The target is a bacterial heavy metal-binding domain-containing protein.

Target sequence: MSVIITTGDLKRNYEVIDTIFAMDSHKEGYYKSADPNLAFEGVKNQLKKKCEQLRGDAVISCQFEYRVAVSDSLIGKKQVMEIFSYGTVIRFLDR

Starting minibinder: DKEKIKKELLKLLSEDEKKLFEEAEKAVEEAKKKPGKLEKYQKVARKVMKLIRKVMKNPDSDKSFKIIKLIFKALGLQ

Here is the predicted structure of the unmutated complex.
């Protein structure tokens, strides 16, 4: 069963289980350019996995944030796209 | 061990970051006392992210990620 992820709420009865967080990073260079859609999908998959581990049905009130950071190497700095997300895991009471 | 992890974390935080950590810690405790209250879990998220955003003002990805992971462990977050 697919986990529902929404930035809003759901009009079903549910119990709240926990707040979860996900973070991922995506370095430039492997695919020529950092694609925010790929990093965003990676974070969404982490939220789904953590929701499943908690036996939740959905992650609601989700927020996604990103920034560009740097990681040092021996000869210079590489840019790193960092994505952070959080949301609330809920379980439907009418299962 | 959460207390050992918290001790390590506090050595890495600025005074402003320590204050934000304490606010996040309080929010987590409040949510645990009243399970099922969506507003309490949303407050946890807001307090934790406020702290994370402050830590992320340091553009060094390796250092900031290390600190953020310690924050999650010290607070018992997923």
């Amino acid at each position: 069963m697919s986990v529902i992820i929404t930035t809003g709420d759901l009009k079903r009865n549910y119990e709240v289980i926990d707040t979860i967080f996900a973070m991922d990073s995506h370095k430039e260079g492997y695919y020529k350019s950092a694609d925010p859609n790929l990093a965003f999908e990676g974070v969404k998959n982490q939220l789904k996995k953590k929701c499943e581990q908690l036996r939740g049905d959905a992650v609601i009130s989700c927020q996604f944030e990103y920034r560009v950071a740097v990681s040092d190497s021996l000869i210079g700095k590489k840019q790193v796209m960092e994505i952070f997300s959080y949301g609330t895991v809920i379980r439907f009471l009418d299962r | 061990d959460k207390e050992k992890i918290k001790k390590e974390l506090l050595k890495l935080l600025s005074e402003d970051e320590k204050k934000l950590f304490e606010e996040a810690e309080k929010a987590v405790e409040e949510a645990k006392k009243k399970p099922g209250k969506l507003e309490k879990y949303q407050k946890v998220a807001r307090k934790v992210m406020k702290l994370i955003r402050k830590v992320m003002k340091n553009p060094d990805s390796d250092k900031s990620f290390k600190i953020i992971k310690l924050i999650f462990k010290a607070l018992g977050l997923q």

All structures and outcomes here are computed rather than measured, with each effect judged by comparing predicted interfaces.

## Step 1: S61R

Would S61R disrupt binding to the target? Yes, predicted binding is severely disrupted. In binder helix 4, Ser61 hydrogen-bonds to the target's Glu82 and pairs backbones with its Val70. Arginine may be too long here, but the altered binder cannot be placed reliably, so the cause is uncertain. The starting design remains the baseline.

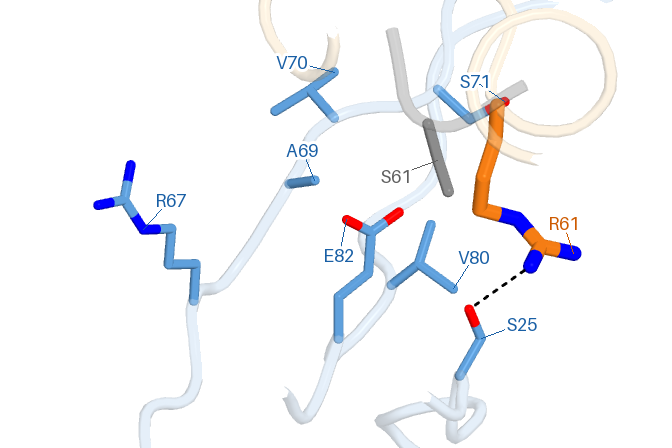
S61R near target Val70 and Glu82, with the old side chain gray, the new one orange and target residues blue. Only one of the repeated predictions is pictured each time, with dashes for its possible hydrogen bonds; the text counts only contacts that most of the models share.

## Step 2: V48F

Can you tell whether V48F damages the interface? Yes, predicted binding likely suffers. Valine and phenylalanine both reach from binder helix 3 to the target's Phe21, while binder Met49 shifts from that ring to target Glu65. The added bulk may crowd a space valine already fills.

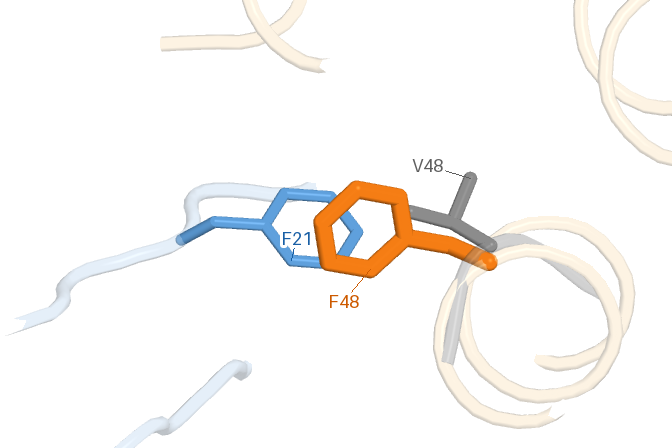
V48F beside target Phe21.

## Step 3: V48M

Does V48M tend to improve or spoil binding? It tends to spoil predicted binding. Methionine still meets target Phe21, but binder Met49 again shifts to target Glu65, and binder Phe65 loses target Ser25 and Phe84. A longer side chain seems to unsettle the surrounding packing.

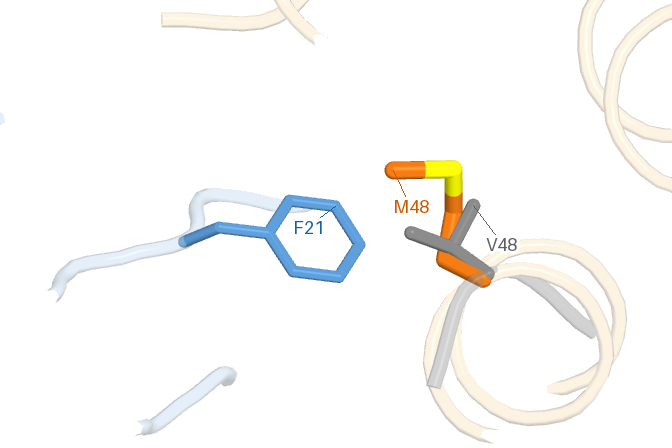
V48M beside target Phe21.

## Step 4: M56F

Would M56F disrupt binding? Yes, modelled binding weakens. Met56, in binder helix 3, rests against target Arg67 and Phe84. Phenylalanine keeps the packing and backbone hydrogen bond with Arg67 but loses Phe84, whose other binder partners also change. This ring apparently fits less well than the flexible methionine.

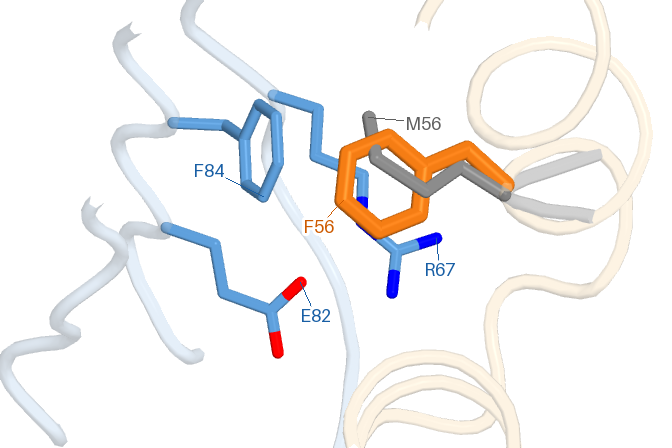
M56F with target Arg67, Glu82 and Phe84.

## Step 5: M49F

Would you say M49F damages the interface? Yes, binding likely suffers in the prediction. Met49, in binder helix 3, touches target Phe21 and Tyr86. Phenylalanine keeps Tyr86 and trades Phe21 for target Glu65 and Phe84. Binder Ile52 loses its hold on Phe84, suggesting that the new ring displaces a neighbor.

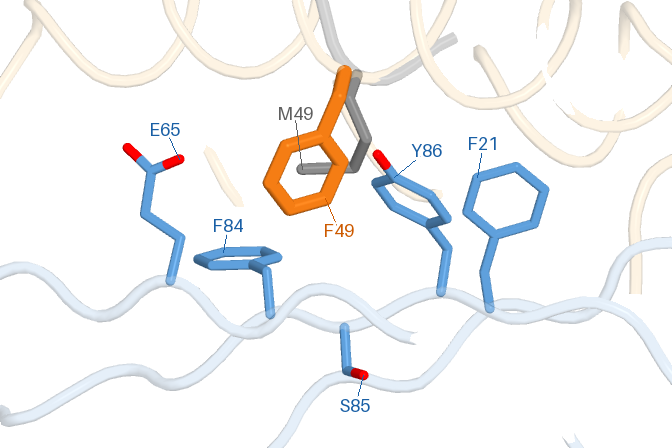
M49F among target Phe21, Glu65, Phe84 and Tyr86.

## Step 6: A45G

Is A45G apt to improve binding or spoil it? It tends to improve predicted binding. Ala45, in binder helix 3, sits against target Tyr86, whereas glycine only grazes the target's Thr19, Phe21 and Tyr86. Binder Val44 now packs against target Thr19, and binder Arg53 against target Glu65, although binder Met49 leaves Phe21. Glycine usually costs helix stability, but removing the methyl group may let this helix settle closer. A45G joins the baseline.

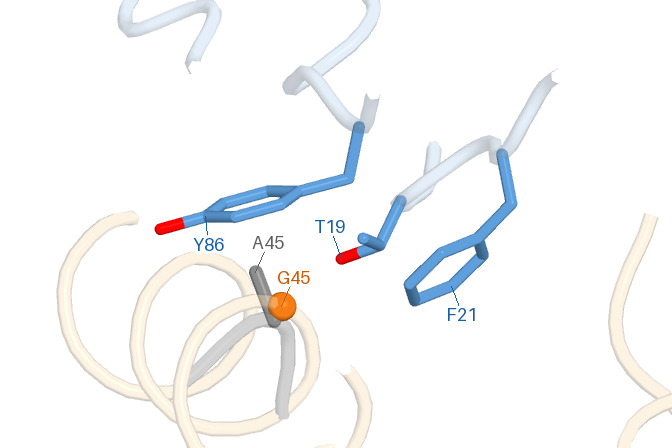
A45G with target Thr19, Phe21 and Tyr86.

## Step 7: F72L

Would F72L disrupt binding to the target? No, it enhances predicted binding. Phe72, in binder helix 4, touches target Phe21 and Met23, while leucine keeps only Phe21. Binder Phe65 gains target Asp24, and binder Asp62 loses a hydrogen bond to the backbone of target Asp72. These contacts do not readily explain the gain. F72L is carried forward with A45G.

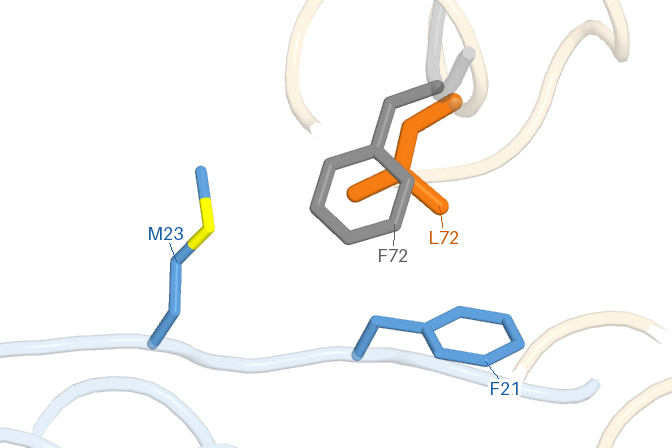
F72L beside target Phe21 and Met23.

## Step 8: L38F

Can you tell whether L38F harms the interface? Yes, predicted binding likely suffers badly. Both side chains reach from binder helix 3 to target Val16, Ile60 and Thr88. However, binder Gln42 loses its hydrogen bond to target Ser61, and binder Met49 loses target Phe84 and Ser85. The larger ring may wedge the helix away.

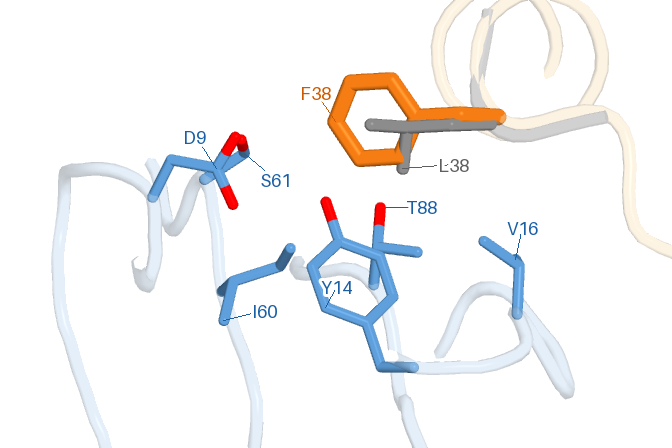
L38F with target Val16, Ile60, Ser61 and Thr88.

## Step 9: V48M

On the present baseline, does V48M tend to improve or spoil binding? It again tends to spoil modelled binding. The contact with target Phe21 remains, but binder Met49 loses target Ser85 and binder Phe65 loses target Phe84. Similar results in two backgrounds suggest that compact valine suits this site.

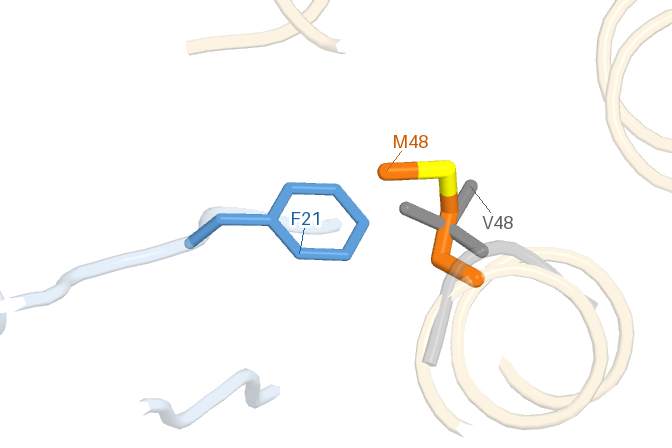
V48M next to target Phe21.

## Step 10: Q78W

Would Q78W disrupt binding? No, predicted binding looks undisturbed. The binder's terminal Gln78 forms a backbone hydrogen bond with target Phe21. Tryptophan gives this up and lies against target Ala22 and Met23, perhaps an even exchange. The baseline keeps glutamine.

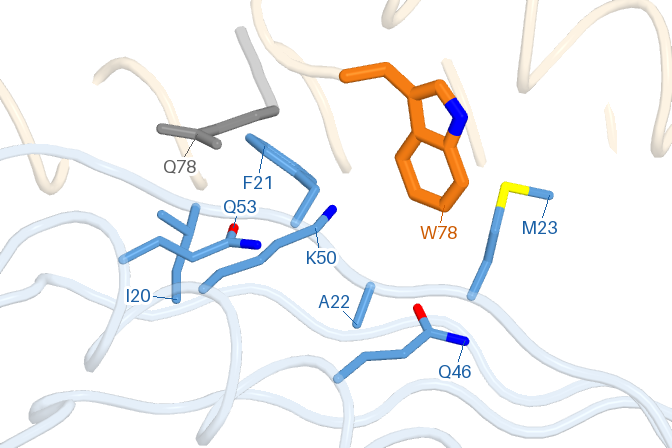
Q78W near target Phe21, Ala22 and Met23.

## Step 11: I68V

Would you say I68V damages the interface? No, predicted binding likely holds. In binder helix 4, valine reaches target Met23 and Phe84 just as isoleucine does, so the extra carbon appears dispensable. The change is not carried forward.

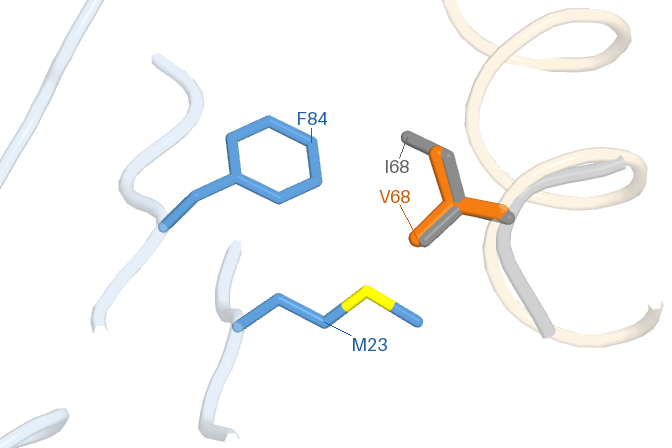
I68V beside target Met23 and Phe84.

## Step 12: V44P

Does V44P tend to help binding or spoil it? It tends to spoil predicted binding severely. Binder Val44 rests on target Thr19, while proline merely brushes target Phe21, and binder Gln78 loses its backbone bond to that residue. Proline lacks the amide hydrogen a helix needs and probably distorts helix 3.

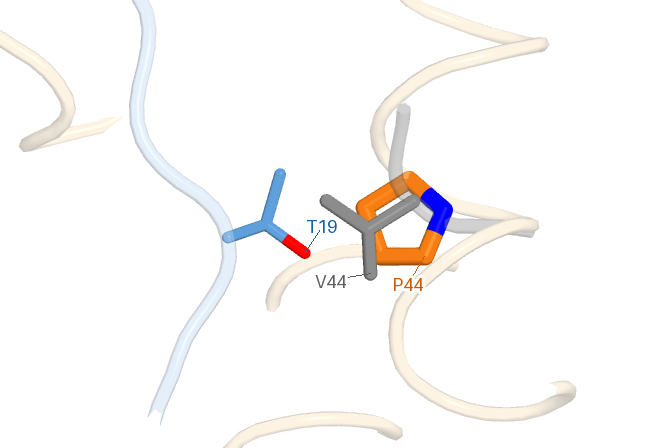
V44P beside target Thr19.

## Step 13: Y41R

Would Y41R disrupt binding to the target? No, modelled binding looks much the same. Like tyrosine at this site in binder helix 3, arginine packs against target Val16 and Asp18 and makes a backbone hydrogen bond to target Thr19. It adds a salt bridge to Asp18, whose benefit may be offset by the cost of shedding water. The baseline keeps tyrosine.

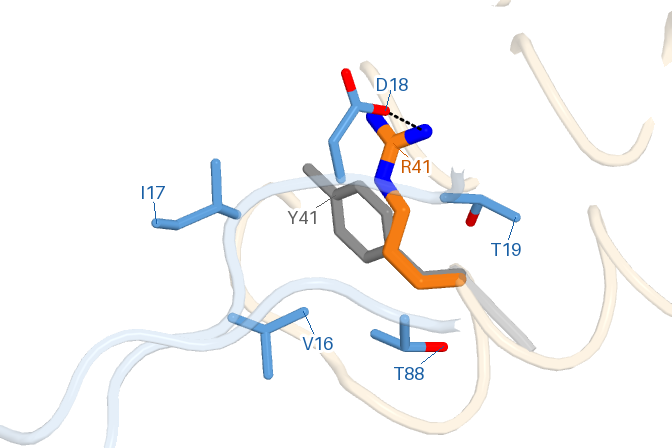
Y41R with target Val16, Asp18 and Thr19.

## Step 14: G45A

Can you judge whether G45A damages the interface? Yes, predicted binding likely suffers greatly. Alanine regains target Tyr86, and binder Met49 returns to target Phe21 at the expense of target Phe84 and Ser85. Binder Arg53 also stops packing against target Glu65. This reversal supports the idea that even a methyl group obstructs the helix here.

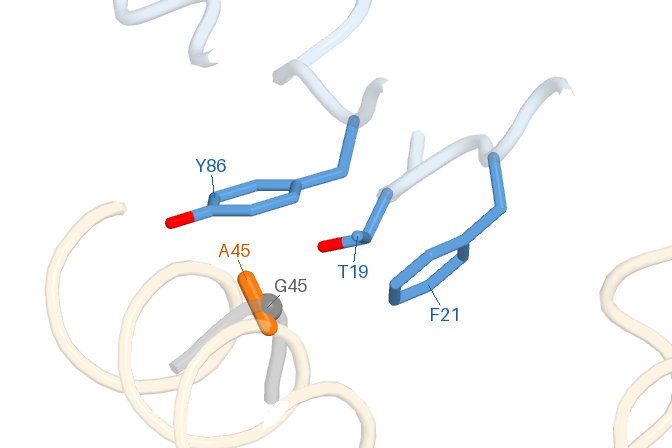
G45A with target Thr19, Phe21 and Tyr86.

## Step 15: L38T

Is L38T apt to improve binding or spoil it? It tends to spoil computed binding. Binder Leu38 spans target Val16, Ile60 and Thr88, but threonine reaches only Val16. It is probably too short and polar to cover this largely nonpolar patch.

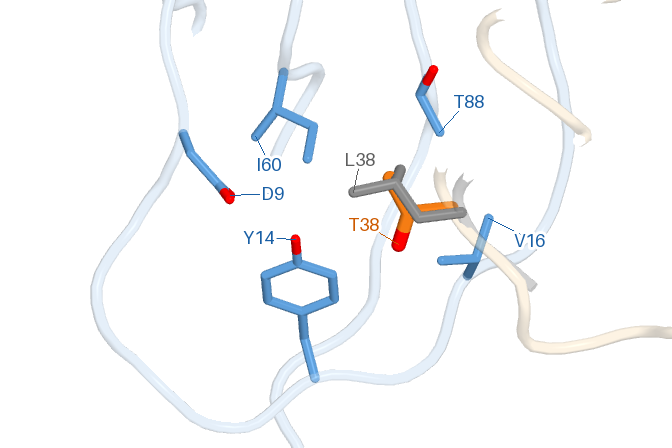
L38T with target Val16, Ile60 and Thr88.

## Step 16: Y41N

Would Y41N disrupt binding? No, binding looks undisturbed in the prediction. Asparagine retains tyrosine's contacts with target Val16, Asp18 and Thr19 and adds hydrogen bonds to Thr19. These may simply replace bonds to water. Tyrosine again stays in the baseline.

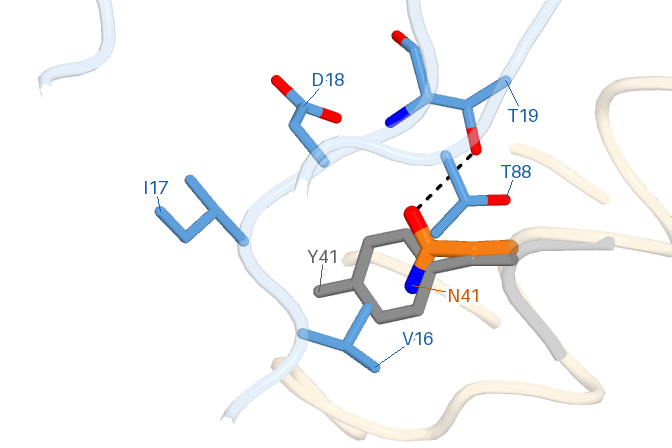
Y41N with target Val16, Asp18 and Thr19.

## Step 17: V44H

Would you say V44H harms the interface? Yes, predicted binding likely suffers. Histidine keeps valine's contact with target Thr19 and adds a hydrogen bond, while binder Gln78 loses its backbone bond to target Phe21. Q78W loses that bond without evident harm, so an awkward fit of the larger, polar ring may also contribute.

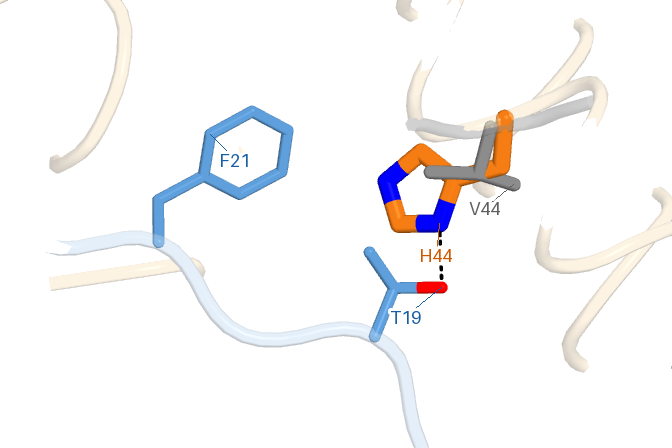
V44H beside target Thr19 and Phe21.

## Step 18: M56W

Does M56W tend to improve or spoil binding? It tends to improve predicted binding. Tryptophan preserves methionine's contacts with target Arg67 and Phe84 and extends across the target's Glu65, Tyr66, Glu82 and Ile83. Binder Val48 gains Phe84 as binder Phe65 loses it. Since phenylalanine fares worse than methionine here, the benefit probably comes from the reach of the double ring rather than aromaticity alone. M56W joins the baseline.

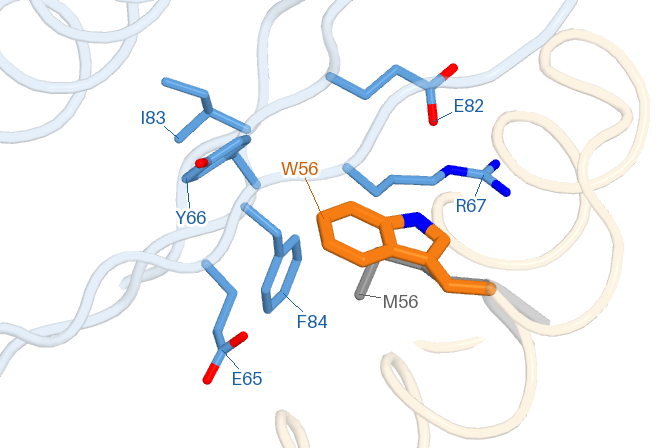
M56W among target Glu65, Tyr66, Arg67, Glu82, Ile83 and Phe84.

## What the predictions favor

The best design combines A45G+F72L+M56W, and its predicted binding is far better than that of the starting design.

Final sequence: DKEKIKKELLKLLSEDEKKLFEEAEKAVEEAKKKPGKLEKYQKVGRKVMKLIRKVWKNPDSDKSFKIIKLILKALGLQ

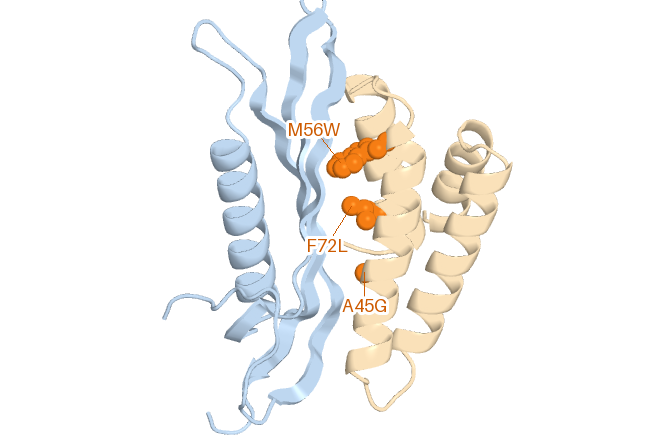
The final complex, with the target pale blue, the binder pale orange and the changes A45G+F72L+M56W as orange spheres.

The predictions favor a binder whose helix 3 fits closely against the target's strands. Binder position 38 suits a medium-sized nonpolar leucine near target Val16 and Thr88. Positions 44 and 48 suit compact valines over target Thr19 and Phe21, and position 45 does better with no side chain. Flexible Met49 lies against target Phe84 and Tyr86, while broad Trp56 spans the strands bearing target Arg67 and Phe84.

In binder helix 4, the predictions favor aliphatic side chains: isoleucine or valine at 68, against target Met23 and Phe84, and leucine at 72, against target Phe21. They also favor keeping the binder's small Ser61, which bonds to target Val70 and Glu82. The links from binder Gln42 to target Ser61 and from binder Arg53 to target Glu65 persist, though no step tests them directly. Binder positions 41 and 78 tolerate the alternatives tried.

The predictions argue against extra bulk at binder positions 38, 44, 45 and 48, threonine at 38, phenylalanine at 49 or 56, arginine at 61, and proline at 44 within the helix.